Mutational analysis of a minibinder designed against the IS66 accessory protein TnpB

The starting design is a 94-residue minibinder that lays its first β-strand along a strand of its target, the IS66 family insertion sequence element accessory protein TnpB from an uncultured Sutterella species. All structures and outcomes described here are computational predictions, untested by experiment.

Target sequence: MKFPSGNRRITLVVSPVDLRSGYRSLSAIARAALDIDVESGKEIVVFISRRRTCCKVIWCDERGSATLIRGLHVGRFESFLARAEGPSTKHFTAADLEKFLDGDPIYVKRSGLLS

Starting binder sequence: QPLLVITFTEDTGAAIIRFSGADRFEFTLRDGRLTLYDARSGRPIKSLPAKSSRELLRAMAAGLEAAIRYYEERGDREAVEQGRRALRFLRRLR

A model of the two together, with the target as the first chain:
């Protein structure tokens, strides 16, 4: 899935959050709990439901606030804490975010690596 | 309620792992090693391998346990409370 991330920093909230919350509530959580100002336009924050079947992505650009709501028909969004993959955080890019939003693994592995 | 977050940084090539209710402590994951820092002083507390999700969770718990012991000996009640809070939350994620 194409996603206009720009040069924004990506933060994944691994703890599940009640996704009935809208942009204002999620943005307030980011500010109050994480010291992240989504309104700066320099941050992308990803929230995941408890079963990892739904996520919300919040960000701002020069024209306004944005919320992406993404649900998977099959599979679950990746859990970084459940992967057996080694550290591959050097290059979490817009392409990795697009793979994540499709429910694909974002850590590249060869057949000789455990997951 | 504490939140566990991972922030990905291209500038440093590291992931930063934090608990919202335990701002005293911050983990940095780089090249398969997890290092726990006292975020107030910037001092490293513990560094452990973390090349799998199981190792990562174990390393985080071990780091927090080491921090709790260190600050108990120094009488830093706030750091001990924050470490215990983070450790309780981490163990519930399983």
């Amino acid at each position: 899935m194409k996603f206009p991330s720009g040069n924004r920093r990506i933060t994944l909230v691994v703890s599940p959050v009640d996704l009935r919350s809208g942009y204002r509530s999620l943005s307030a959580i980011a500010r109050a709990a994480l010291d992240i100002d989504v309104e700066s336009g320099k941050e992308i924050v990803v929230f995941i439901s408890r079963r990892r079947t739904c996520c919300k992505v919040i960000w701002c650009d020069e024209r306004g606030s944005a919320t992406l709501i993404r649900g998977l028909h099959v599979g679950r969004f990746e859990s970084f804490l459940a992967r057996a993959e080694g550290p591959s955080t050097k290059h979490f890019t817009a392409a990795d975010l697009e793979k994540f939003l499709d429910g694909d693994p974002i850590y590249v592995k060869r057949s000789g690596l455990l997951s | 309620q504490p939140l566990l977050v991972i922030t990905f940084t291209e500038d440093t090539g590291a992931a930063i792992i934090r608990f919202s209710g335990a701002d005293r402590f911050e983990f940095t994951l780089r090249d398969g090693r997890l290092t726990l820092y006292d975020a107030r002083s910037g001092r490293p507390i513990k560094s452990l391998p973390a090349k799998s999700s199981r190792e990562l969770l174990r390393a985080m718990a071990a780091g927090l346990e080491a921090a709790i012991r260190y600050y108990e000996e120094r009488g830093d009640r706030e750091a001990v409370e924050q470490g215990r809070r983070a450790l309780r939350f981490l163990r519930r994620l399983r």

Binder Leu4, Ile6 and Phe8 pair through backbone hydrogen bonds with the target segment from Ile10 to Ser15. Between them, binder Val5 rests on target Val13 and Leu34, and binder Thr7 hydrogen-bonds to target Thr11. Nearby, Ser53 and Leu57 of the binder's first helix meet the target loop around Leu81. Each round mutates the reference, meaning the best design so far, and is compared with it.

Round 1. K51L replaces a binder loop lysine whose backbone hydrogen-bonds to that of target Gly86. The predicted outcome is a loss of binding, and the starting design remains the reference. The variant cannot be placed reliably on the target. Leucine could make the same backbone bond, so that contact does not explain the loss.

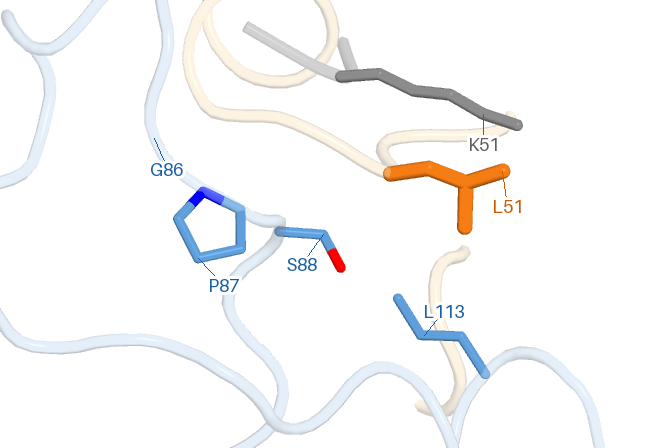
K51L near target Gly86, Pro87 and Ser88, with the old side chain gray, the new one orange and target residues blue. Only one of the repeated predictions is pictured each time, with dashes for its possible hydrogen bonds; the text goes by what most predictions agree on, which may be fewer bonds.

Round 2. F8V changes a binder residue that pairs with the backbone of target Ile10 and lays its ring against target Thr89 and Phe92. Upon this mutation, the complex is predicted to form less readily, and Phe8 is kept. No dependable binding mode emerges. Valine suits a β-strand but is probably too short to cover the surface that the ring reaches.

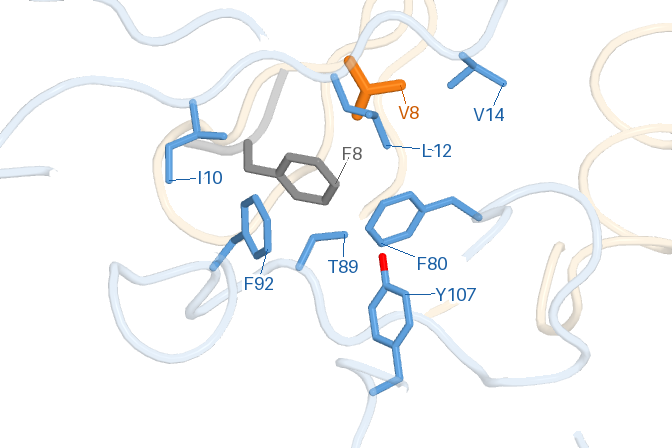
F8V, laid onto the reference pose, with target Ile10, Leu12, Thr89 and Phe92.

Round 3. G13M/A14V/K51H/F89R alters four binder positions. Gly13 and Ala14 graze target Thr89, with Gly13 also near target Lys90; Lys51 bonds to target Gly86, and Phe89 rests on target Ser15. Taken together, the mutations appear to disfavor binding in the prediction and are dropped. The variant's position on the target is uncertain, and no single change can be blamed.

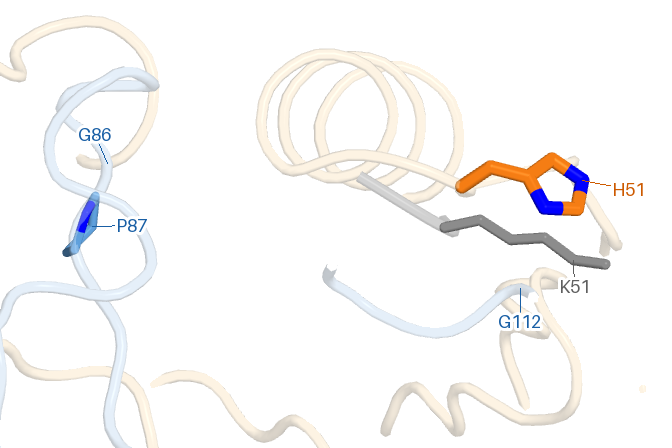
K51H beside target Gly86, Pro87 and Gly112.

Round 4. G13P stiffens a binder loop at the glycine that brushes target Thr89 and Lys90. The computed outcome is a loss of binding, so the reference stands. No reliable arrangement of the complex is found. Proline permits far fewer backbone conformations than glycine, which may not suit the loop in this sequence.

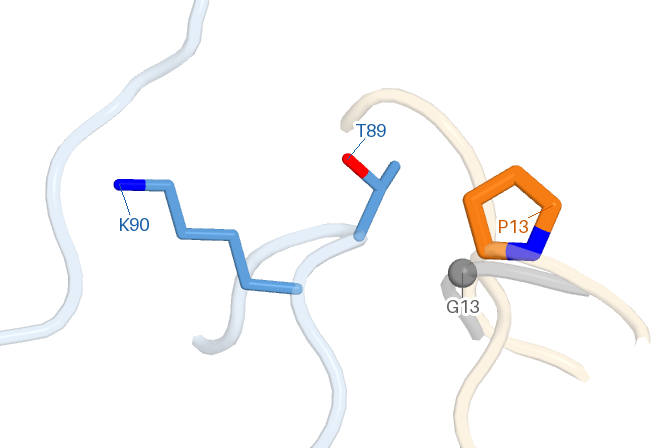
G13P beside target Thr89 and Lys90.

Round 5. E10P/T12N/G13P/K51R combines three changes in that loop with one at position 51. Binder Glu10 and Thr12 have no lasting target contact, Gly13 brushes target Thr89 and Lys90, and Lys51 bonds to target Gly86. Upon these mutations, the complex is predicted to form far more readily, and the variant becomes the reference. Binder Pro10 now lies against target Asn7, Arg8 and Arg9, while Asn12 and Pro13 lightly touch target Lys90 and His91. Binder Arg51 only grazes target Arg110. Binder Val5 also gains contact with target Thr11, and binder Thr9 with target Arg9. The reshaped loop may extend the interface beyond the strand, although no one mutation can be credited. Since G13P alone is unfavorable, its effect seems to depend on the accompanying changes.

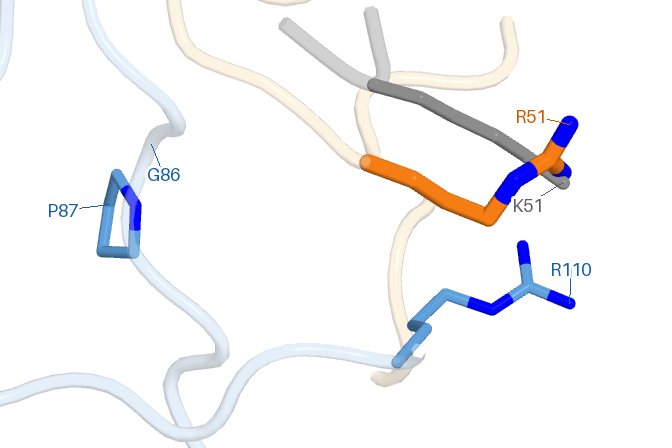
K51R with target Gly86, Pro87 and Arg110.

Round 6. D11N removes the charge from a binder loop residue that has no persistent contact with the target. Taken on its own, it appears to be binding-neutral in the prediction, and Asp11 stays. Asn11 makes no lasting contact either, which probably explains why the charge matters little.

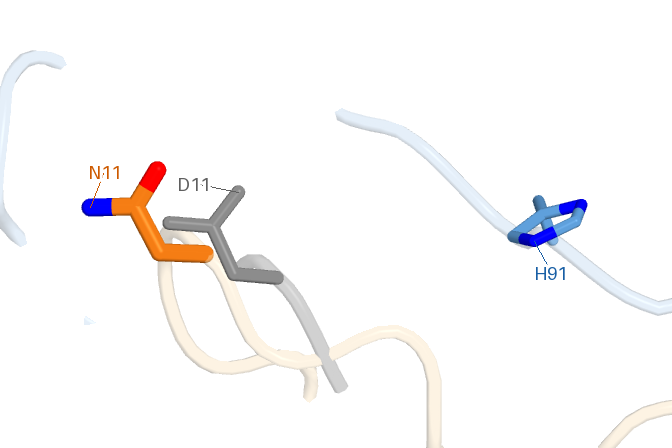
D11N near target His91.

Round 7. V5P/T7D/S20G/R51K includes two changes in the binder's first strand. Val5 sits on target Thr11, Val13 and Leu34, and Thr7 lies against target Arg9 while hydrogen-bonding to target Thr11. Binder Ser20 touches target Ala33, and Arg51 grazes target Arg110. The predicted outcome is a large loss of binding, and the set is discarded. No credible complex is obtained. Proline lacks a backbone NH and aspartate is a poor strand former, so a disrupted strand is a plausible, though unisolated, cause.

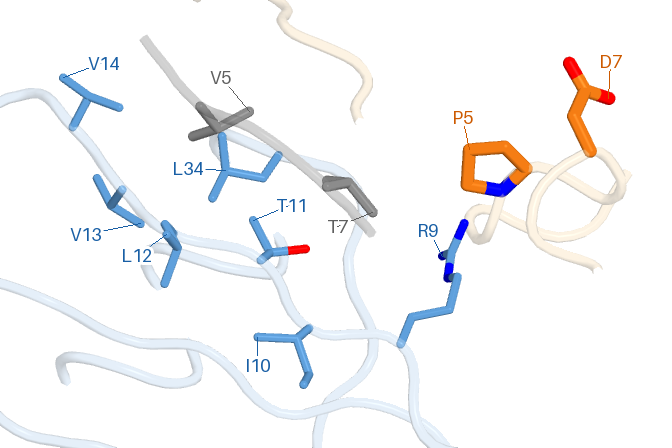
V5P and T7D, laid onto the reference pose, along target Arg9 to Val14 and Leu34.

Round 8. L4M/P13E/L29F/S52E is spread across the binder. Leu4 bonds to the backbone of target Val14 and Ser15 and nestles against target Val14 and Leu81. Binder Pro13 skims target Thr89 to His91, Leu29 rests on target Thr89, and Ser52 brushes target Gly86. Upon these mutations, the complex is predicted to form far less readily, leaving the reference unchanged. The variant has no well-defined placement, so its contacts cannot identify the cause.

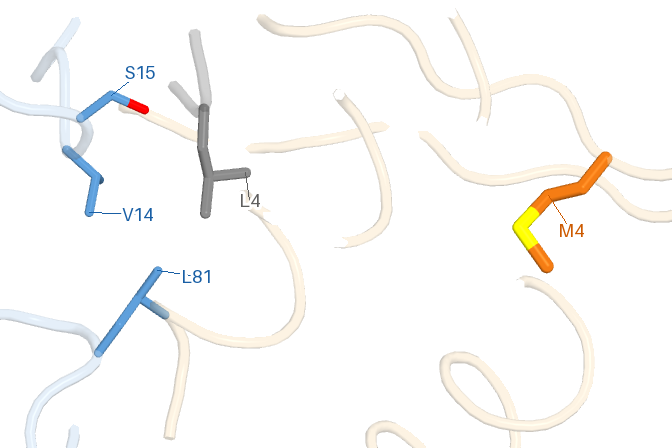
L4M, laid onto the reference pose, with target Val14, Ser15 and Leu81.

Round 9. L4M alone changes the binder leucine that lies on target Val14 and Leu81. Taken on its own, it appears to leave predicted binding unchanged, and Leu4 is retained. Met4 covers the same two residues and keeps hydrogen bonds to target Val14 and Ser15, while binder Phe89 regains contact with target Ser15. A flexible hydrophobic side chain of similar size seems to serve equally well. The loss in round 8 therefore probably involves the other three mutations.

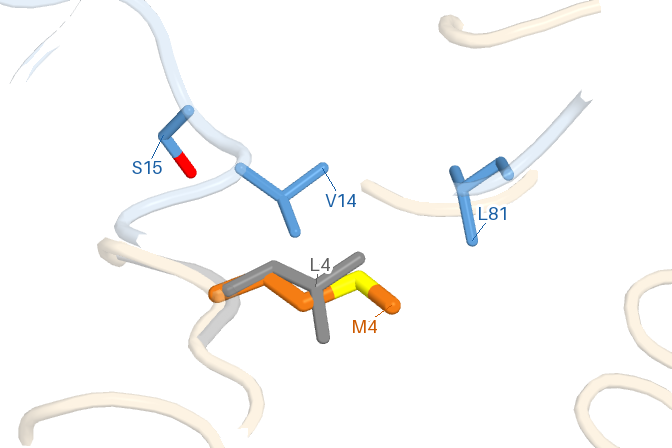
L4M with target Val14, Ser15 and Leu81.

Round 10. V5W puts a large aromatic ring where the binder's valine meets target Thr11, Val13 and Leu34. The modelled outcome is a loss of binding, and the mutation is not kept. Trp5 retains those partners and adds target Ala33, but its neighbors lose theirs. Binder Leu3 leaves target Val13, Ser20 leaves target Ala33, and Arg18 loses its hydrogen bond to the backbone of target Leu34. The ring probably wedges the surfaces apart.

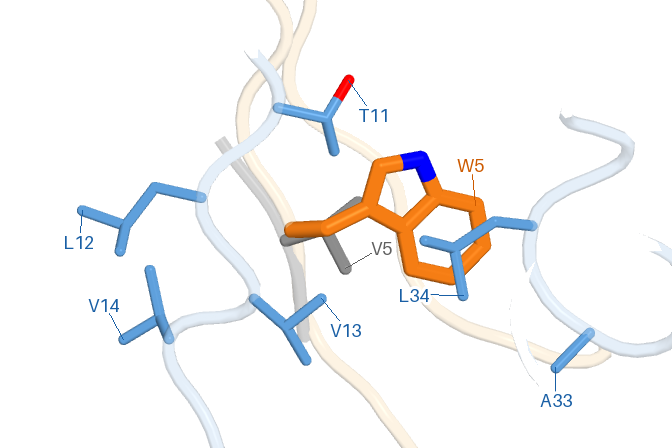
V5W among target Thr11, Val13, Ala33 and Leu34.

Round 11. D11E/R18I/M60Y/L93I alters binder Asp11, which has no stable contact, and Arg18, which leans on target Leu34 and hydrogen-bonds to its backbone. Binder Met60 and Leu93 both just reach target Leu81. Upon these mutations, the complex is expected to form far less readily, and none is carried forward. The binder's placement is unresolved. Isoleucine cannot supply arginine's side-chain hydrogen bond, and tyrosine may crowd the site, but these effects cannot be separated.

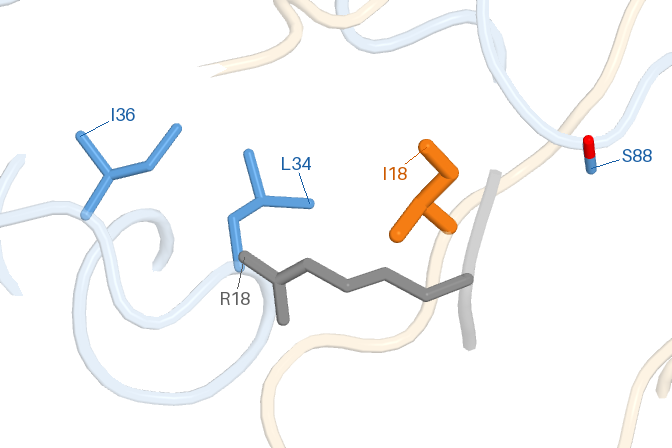
R18I near target Leu34, Ile36 and Ser88.

Round 12. A15K/L29F/L57R/L93F changes binder Ala15 and Leu29, which rest on target Thr89, and Leu57 and Leu93, which respectively cover and graze target Leu81. Taken together, the mutations appear to disfavor binding strongly in the prediction, so the reference holds. No trustworthy complex results. All four side chains grow and two become charged, which may be hard to accommodate against these target loops.

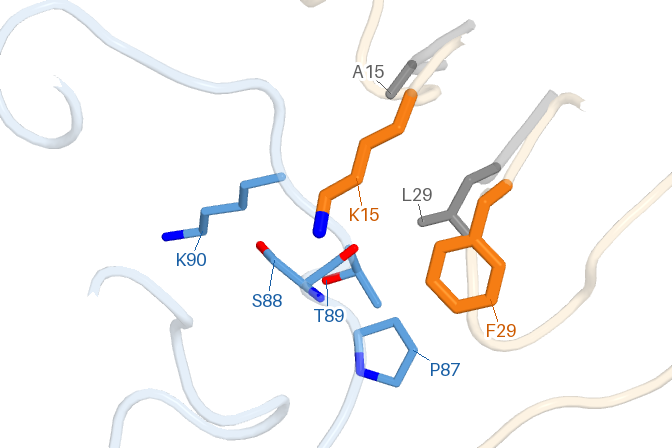
A15K and L29F beside target Pro87, Ser88, Thr89 and Lys90.

Round 13. T7A trims the binder threonine that lies against target Arg9 and hydrogen-bonds to target Thr11. The predicted outcome is a large loss of binding, and Thr7 is kept. Ala7 makes only glancing contact with target Arg9, Ile10 and Thr11, and binder Pro10 loses its contact with target Arg9. Threonine offers both a hydroxyl and a branched shape that favors strands, and removing them probably loosens this end of the pairing.

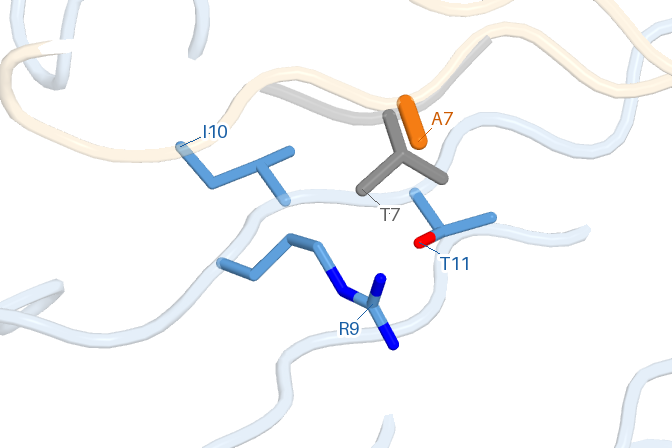
T7A opposite target Arg9, Ile10 and Thr11.

Round 14. S53I replaces a serine in the binder's first helix that, in the reference, hydrogen-bonds to the backbone of target Phe80, Glu85 and Gly86. Upon this mutation, the complex is predicted to form less readily, and the serine stays. Ile53 presses on target Phe80, Leu81, Arg83 and Gly86 and forms a backbone bond with target Ala84. The added packing apparently does not make up for losing a small polar group that fits against the loop's backbone.

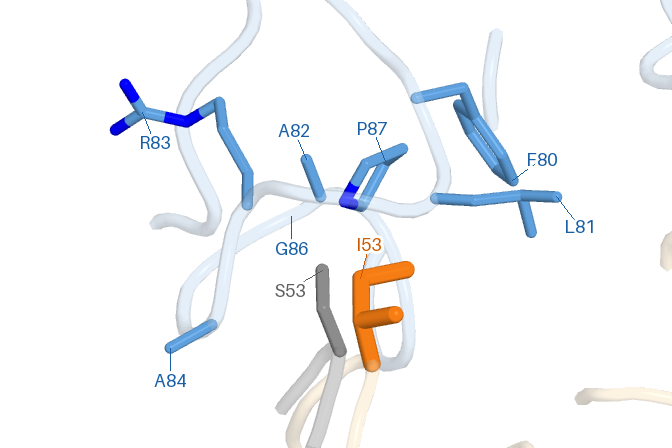
S53I against the target segment from Phe80 to Pro87.

Round 15. S53Y exchanges the same hydrogen-bonding serine for an aromatic residue. Taken on its own, it appears to disfavor binding in the prediction and is set aside. Tyr53 lies on target Leu81 and Ala82 without the serine's hydrogen bonds. Its hydroxyl is probably too far from the main chain to substitute, and both replacements suggest that bulk is unwelcome here.

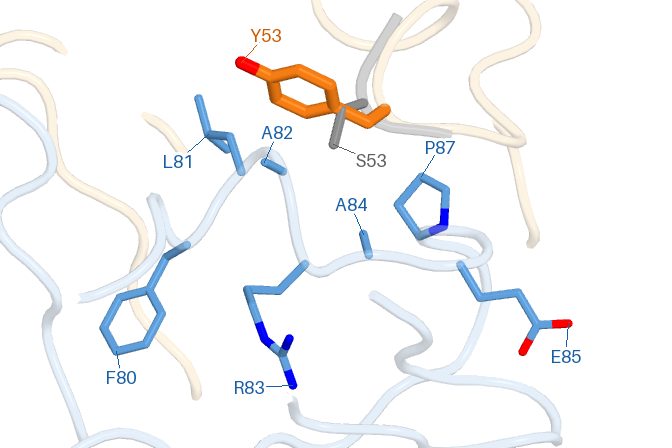
S53Y with target Phe80 to Glu85 and Pro87.

Round 16. T9D introduces a negative charge at the binder loop threonine that rests on target Arg9. The predicted outcome is a gain in binding, and this variant becomes the reference. Binder Asp9 stays against the arginine, and both it and binder Asn12 gain backbone hydrogen bonds to target His91. Meanwhile, binder Leu3 loses contact with target Val13, and Ile6 with target Phe80. Better anchoring of the loop probably accounts for the gain. The nearby opposite charge may help, although no salt bridge is seen.

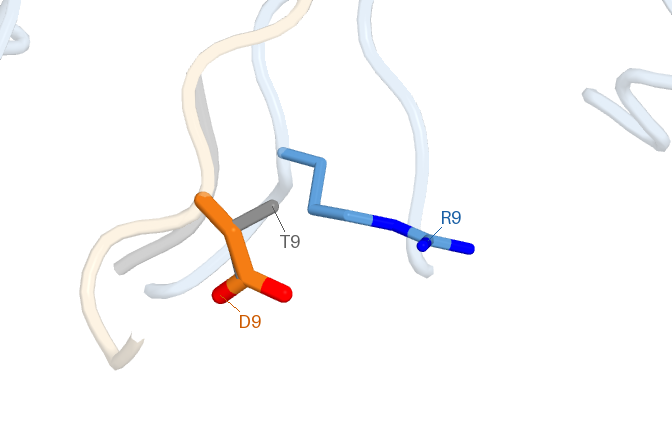
T9D beside target Arg9.

Round 17. D9Y/P13L/L29Q/F89W replaces binder Asp9, which engages target Arg9 and His91, along with Pro13 and Leu29, which skim target His91 and Ser88 respectively. Binder Phe89 lies on target Ser15. Upon these mutations, the complex is predicted to form far less readily, and the reference is unchanged. No convincing binding mode remains. Disturbance of the loop is one possibility, but the changes at positions 29 and 89 could equally contribute.

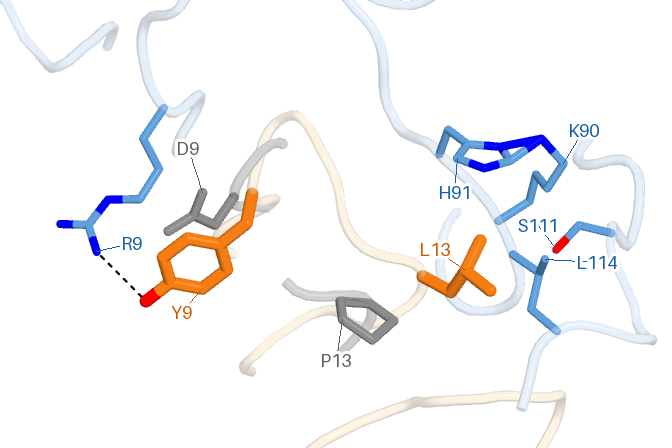
D9Y and P13L near target Arg9, Lys90 and His91.

Round 18. V5A shortens the binder valine that contacts target Thr11, Val13 and Leu34. Taken on its own, it appears to favor binding in the prediction, and it is carried forward. Ala5 still touches target Val13 and Leu34, and binder Leu3 now settles on target Val13 and Ala33. Binder Arg18 comes close to the like-charged target Arg9, evidently without cancelling the gain. Together with V5W, this suggests a tight site where a smaller side chain lets neighboring residues pack.

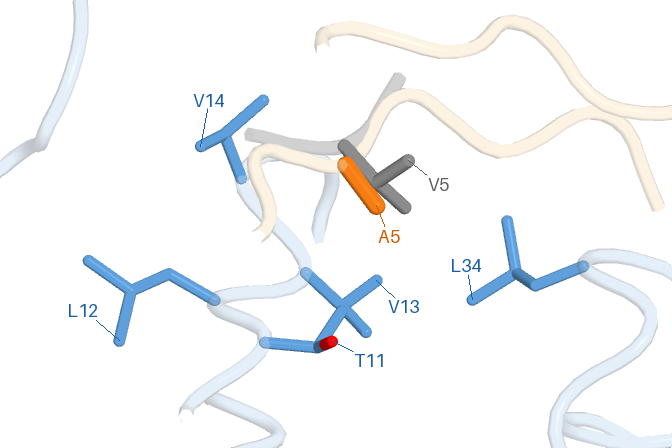
V5A with target Thr11 to Val14 and Leu34.

The best design overall is that of round 18. It carries V5A/T9D/E10P/T12N/G13P/K51R, has a confidently modelled interface, and is predicted to bind far better than the starting design.

Final binder sequence: QPLLAITFDPDNPAAIIRFSGADRFEFTLRDGRLTLYDARSGRPIKSLPARSSRELLRAMAAGLEAAIRYYEERGDREAVEQGRRALRFLRRLR

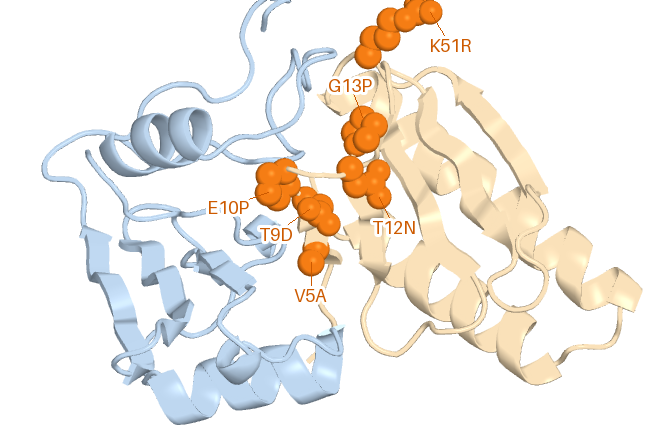
The final complex, with the target pale blue, the binder pale orange and side chains that differ from the start as orange spheres.

For this target, the predictions favor a binder strand paired with target Ile10 to Val14. Along it, they favor leucine or methionine at position 4, alanine at 5 against target Val13 and Leu34, threonine at 7 to bond with target Thr11, and phenylalanine at 8 to reach target Phe92. The following loop fares best with Asp9 beside target Arg9 and His91, together with Pro10, Asn12 and Pro13, which were gained as a set with Arg51. Binder position 11 accepts aspartate or asparagine. Near target Leu81, small, polar Ser53 is preferred, although it shows only packing in the final model. Binder Leu3, Arg18, Ser20, Leu57 and Phe89 complete the interface but were never varied singly. The predictions argue against bulk at binder positions 5 and 53, against shortening 7 or 8, and, in the starting sequence, against leucine at 51 or a lone proline at 13.